# Nanobody design against a CDI immunity protein

The target is a CDI immunity protein domain-containing protein.

Target sequence: MTNNIQWLKKIEKKLIENDGGDLYSLLEIMYKEQKMNFLQFLYDASKGIGCSPSEGCGYALDQDRDNPEEFDEVSFMFGDYESSTISPPKFVELMQIISNSYIEAHPKDKDSIEFYMNKLRERYSK

Starting nanobody, numbered sequentially along the chain: QVQLQESGGGLVQAGGSLRLSCAASGNLFGVYEMGWYRQAPGKEREFVAGIRSSGKTKYADSVKGRFTISRDNAKNTVYLQMNSLKPEDTAVYYCAVKKFRFRGDPGKSSYWGQGTQVTVSS

All structures and binding effects here are computed predictions that experiments would have to confirm.

## Trial 1: F102Y and R103H

Both replacements lie in the nanobody's CDR3. F102 rests against target G50, C51, S52, Y59, A60, D64 and M77, while R103 only grazes D44 and I49.

Predicted affinity is lower, so the starting design remains the parent sequence. Y102 hydrogen-bonds to the target's Y59 backbone but loses A60, and H103 makes no lasting contact. The hydroxyl may displace a well-seated ring, though either replacement could be responsible.

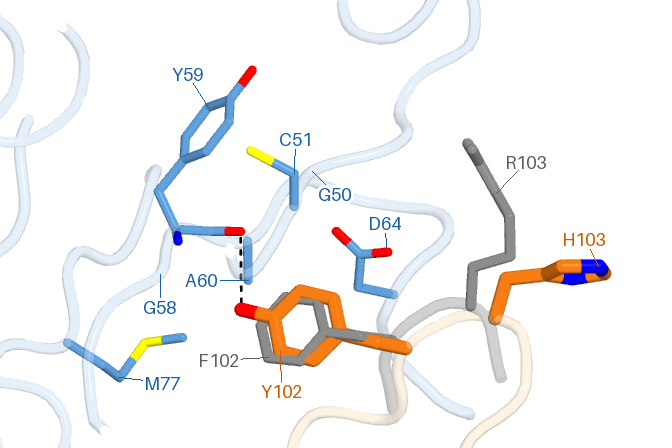
F102Y and R103H with target residues including Y59, A60 and M77, showing old side chains in gray, new ones in orange and target residues in blue. Dashes in these pictures mark polar contacts in a single prediction; the text follows the consensus of the predictions, so the two can differ.

## Trial 2: F100K and F102L

Nanobody F100 lies against target A60, D64, S75 and M77, a surface it partly shares with F102.

This variant is a much poorer predicted binder, with no reliable pose. Removing both rings probably strips CDR3 of its main nonpolar contact.

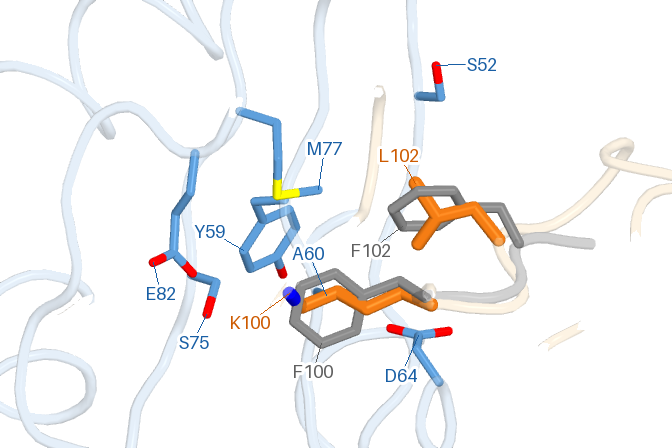
F100K and F102L with target A60, D64, S75 and M77.

## Trial 3: F29P and Y32L

In CDR1, F29 contacts target G56, C57 and M77 and forms a backbone hydrogen bond with D80. Nanobody Y32 leans on target R65 and E82.

Predicted affinity is far lower, and the binding geometry becomes uncertain. Proline has no amide hydrogen and may distort the loop, but two rings disappear together, so the cause is unresolved.

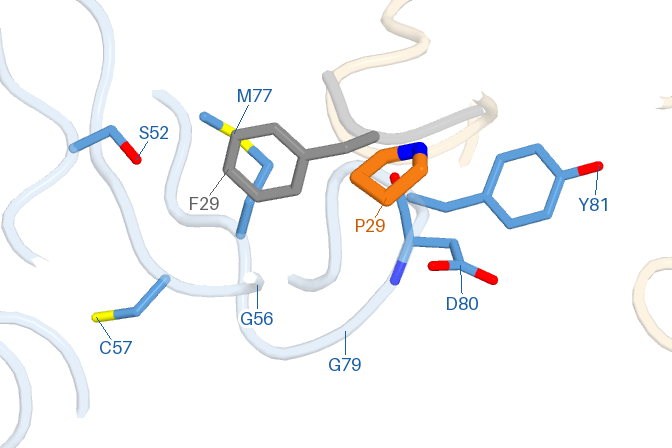
F29P, laid onto the earlier design's pose, with target G56, C57, M77 and D80.

## Trial 4: F102V and S109E

These replacements affect the broad contact made by F102 and, further along CDR3, the hydrogen bond from S109 to target D66.

The result is a poorer predicted binder. V102 only brushes the surface that phenylalanine covered, suggesting it is too small. E109 gains a salt bridge to target R65 and a hydrogen bond to the D66 backbone, but also brings its negative charge close to that aspartate.

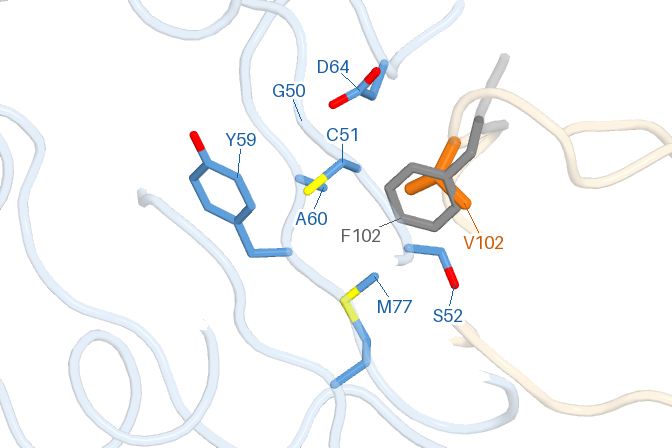
F102V with target G50, C51, S52, Y59, A60, D64 and M77.

## Trial 5: F29L

Leucine alone replaces the CDR1 ring that sits against target G56, C57 and M77.

Predicted affinity is much lower, and no convincing pose emerges. Since leucine is also hydrophobic, the size or flat face of phenylalanine appears to matter here.

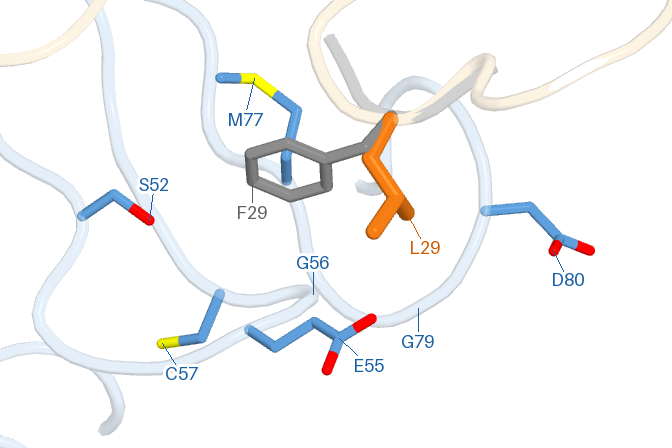
F29L with target G56, C57, M77 and D80.

## Trial 6: Y32F

This replacement removes the hydroxyl from the CDR1 ring lying against target R65 and E82.

The variant is a better predicted binder and becomes the parent sequence. F32 keeps both contacts, and nanobody K98 now sits near the like-charged target R65, so the contacts do not explain the gain. Possibly the hydroxyl was shielded from water without a good partner.

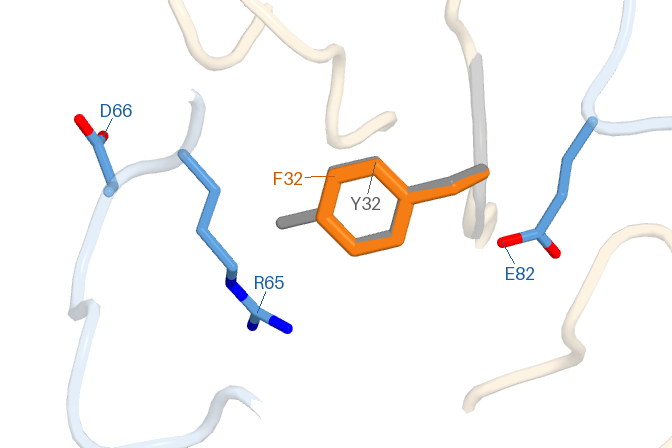
Y32F with target R65, D66 and E82.

## Trial 7: L28S and S53G

L28 in CDR1 now only skims target D80 and Y81, while S53 in CDR2 touches target E82.

Predicted affinity is essentially unchanged, and the parent sequence is kept. S28 stays peripheral, G53 hydrogen-bonds to E82 through its backbone, and nanobody R52 loses its salt bridge to target E73. Either these changes matter little or they cancel.

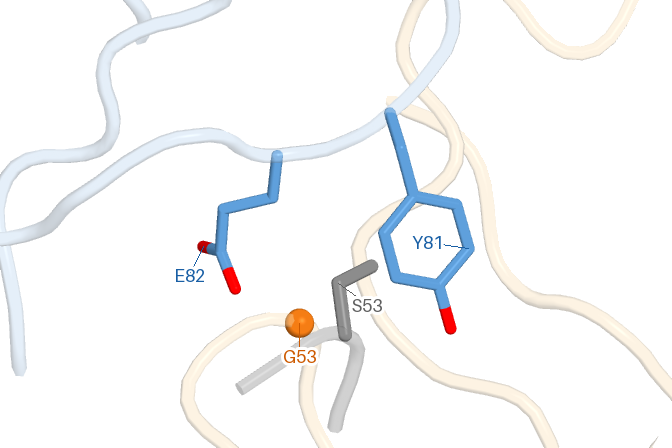
S53G with target Y81 and E82.

## Trial 8: F29R and F32Y

Arginine replaces the ring contacting target G56, C57 and M77, and tyrosine returns to position 32, beside target R65 and E82.

This is a far poorer predicted binder that cannot be placed with confidence. The starting design tolerated Y32, so suspicion falls on R29, a flexible, charged side chain on a largely nonpolar patch.

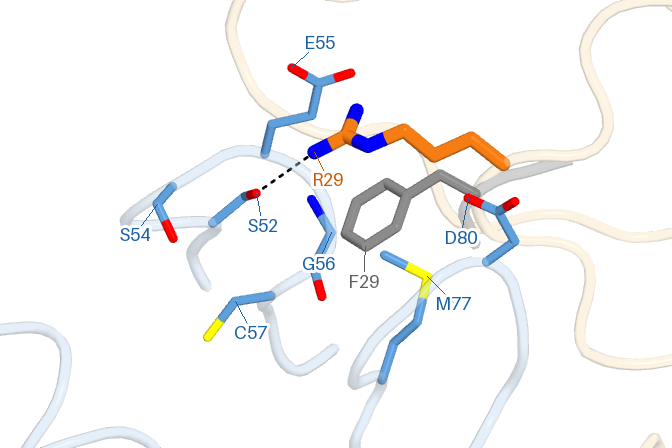
F29R with target G56, C57, M77 and D80.

## Trial 9: F100Y and S109N

In the parent sequence, F100 contacts target A60, D64, R65, S75 and M77, and S109 hydrogen-bonds to target D66.

Predicted affinity is higher, and both replacements are carried forward. Y100 preserves the ring's contacts and adds a hydrogen bond to S75. N109 hydrogen-bonds to the target's D64 backbone and rests against R65 and D66. Either could supply the gain, which comes despite nanobody K98 losing a salt bridge to target E70.

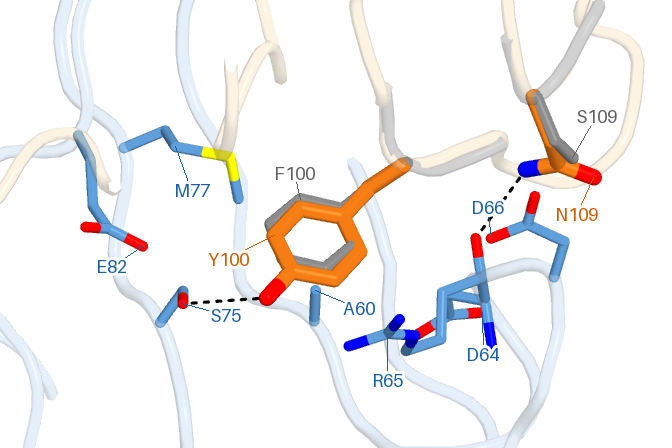
F100Y and S109N with target D64, R65, D66 and S75.

## Trial 10: G30R and K98G

G30 in CDR1 makes only glancing contact with target M77, while K98 in CDR3 forms a salt bridge with target D66.

The pair gives a much poorer predicted binder. R30 hardly engages M77 or D80, G98 makes no stable contact, and nanobody F32 and N109 both lose interactions. New polar contacts elsewhere do not compensate. Losing the lysine may loosen CDR3 from the acidic surface, although R30 could also contribute.

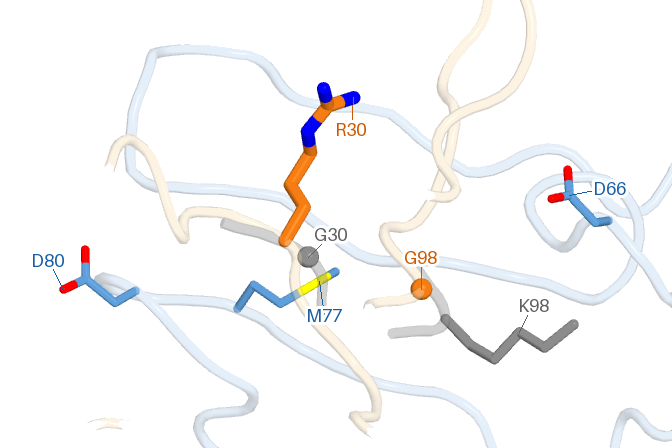
G30R and K98G with target D66, M77 and D80.

## Trial 11: L28Y and G30Y

Tyrosines replace two CDR1 residues with little contact, L28 near target D80 and G30 near target M77.

Predicted affinity stays about level, and neither replacement is retained. Y28 remains marginal, but Y30 lies against target G56 and M77 and hydrogen-bonds to S52 and the G56 backbone. Nanobody F29 shifts from C57 and M77 toward E55, G79 and D80, and F102 loses M77, so the new contacts may simply substitute for old ones.

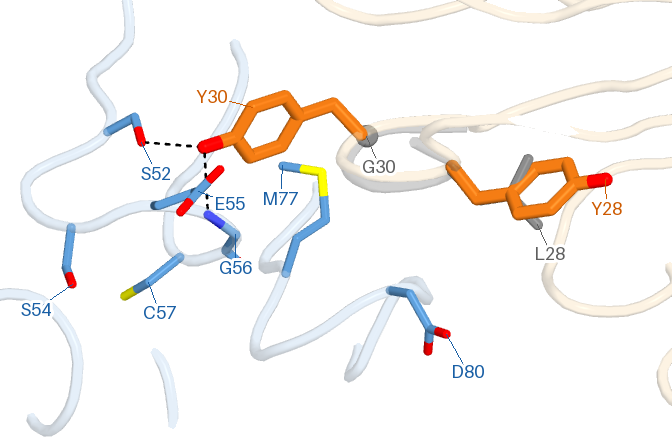
L28Y and G30Y with target S52, G56, M77 and D80.

## Trial 12: S53N and K56Y

In this parent sequence, CDR2 residues S53 and K56 make only slight contact with target E82 and D72, respectively.

The variant is a comparable predicted binder and is not adopted. N53 grazes target S83 and Y56 finds no consistent partner, as might be expected at the rim of an interface.

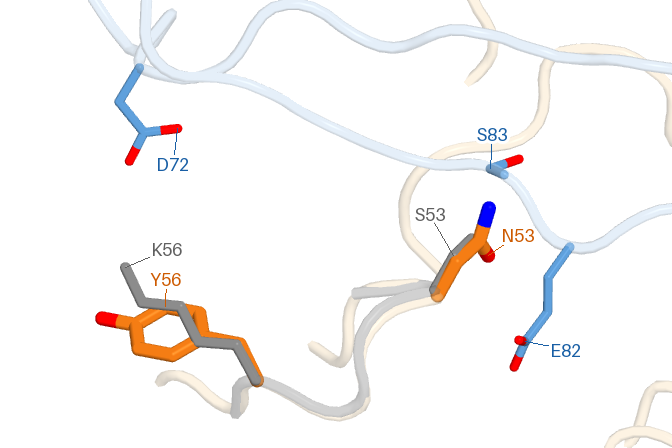
S53N and K56Y with target D72, E82 and S83.

## Trial 13: F32Y and F102Y

A hydroxyl is added both to nanobody F32, against target R65, and to F102, on the surface around target Y59 and A60.

Predicted affinity is lower. Y32 keeps its contact, and Y102 again trades A60 for a hydrogen bond to the Y59 backbone. Trial 6 already favored F32, so the penalty from Y102 itself remains uncertain.

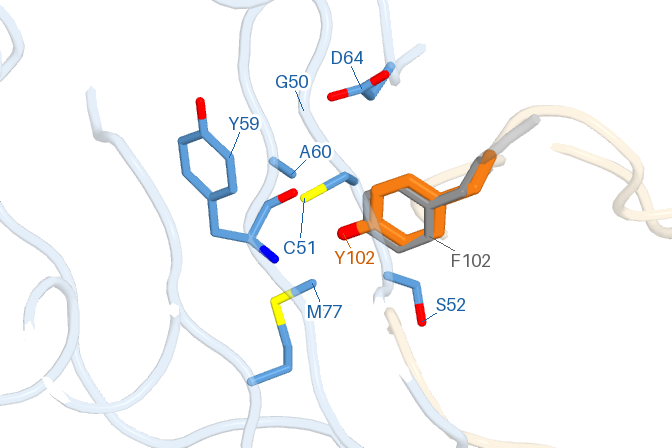
F102Y with target Y59, A60, D64 and M77.

## Trial 14: G30F and K98R

Phenylalanine replaces the CDR1 glycine at the edge of target M77, and arginine replaces the CDR3 lysine paired with target D66.

The result is a better predicted binder and the new parent sequence. F30 covers target S52, G56, C57 and M77, while nanobody F29 gives up C57 and M77 and gains E55, and F102 releases M77. R98 bridges both D66 and E70, despite lying near target R65. Y30 caused a similar rearrangement without benefit, hinting that R98 or the absence of a hydroxyl matters, but neither replacement is tested alone.

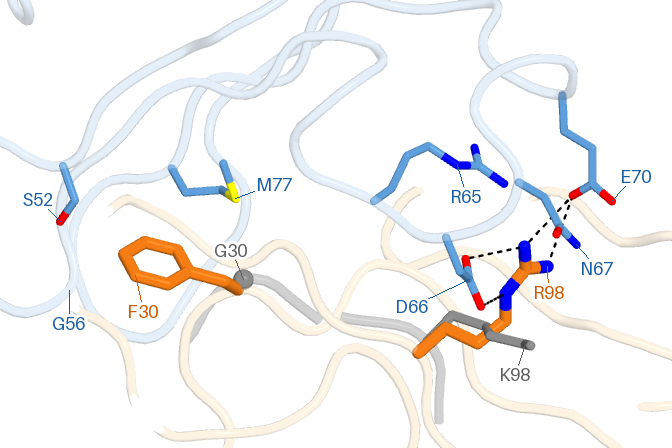
G30F and K98R with target S52, G56, D66, E70 and M77.

## Trial 15: R52D and R98G

R52 in CDR2 forms salt bridges with target D72 and E73, as R98 does with D66 and E70. Both arginines lie near target R65.

Predicted affinity is far lower, with no dependable pose, and the parent sequence stands. Both sets of salt bridges are removed, and D52 would face acidic residues, which probably outweighs any relief of repulsion from R65.

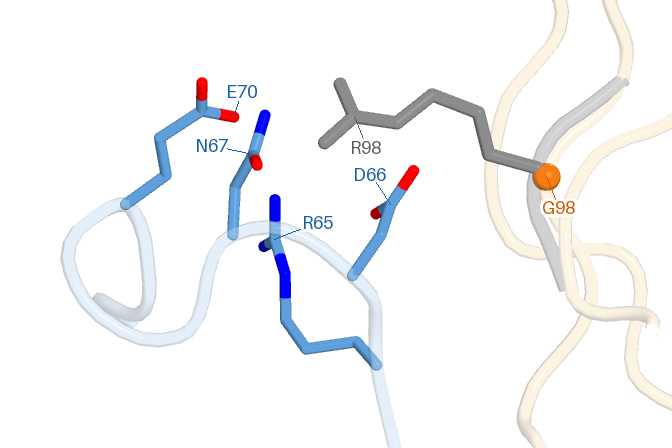
R98G, laid onto the earlier design's pose, with target R65, D66, N67 and E70.

## What the target asks of a binder

The best design comes from trial 14 and carries G30F, Y32F, K98R, F100Y and S109N. It is a far better predicted binder than the start, with a confidently modelled interface.

Final sequence: QVQLQESGGGLVQAGGSLRLSCAASGNLFFVFEMGWYRQAPGKEREFVAGIRSSGKTKYADSVKGRFTISRDNAKNTVYLQMNSLKPEDTAVYYCAVRKYRFRGDPGKNSYWGQGTQVTVSS

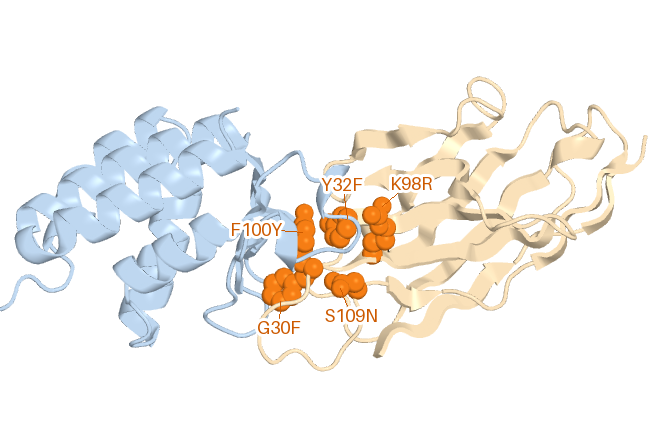
The final complex, with the target in pale blue, the nanobody in pale orange and side chains that differ from the start as orange spheres.

The predictions favor aromatic rings over the target surface around G56, C57, Y59, A60 and M77, supplied by nanobody F29, F30, Y100 and F102. The hydroxyl of Y100 has a partner in target S75, whereas position 32, against target R65, does better without one. Nanobody R101 and N109 add hydrogen bonds to the target's D64 backbone.

They also favor positive side chains at nanobody positions 52 and 98, facing target D72 and E73, and D66 and E70, respectively. Positions 28, 53 and 56 appear more forgiving, although K56 pairs with target E73 in the final model.

The clearest thing to avoid is replacing F29. Variants with a smaller residue or tyrosine at 102, or glycine at 98, are also consistently poorer predicted binders, though each carries a second replacement that may share the cost.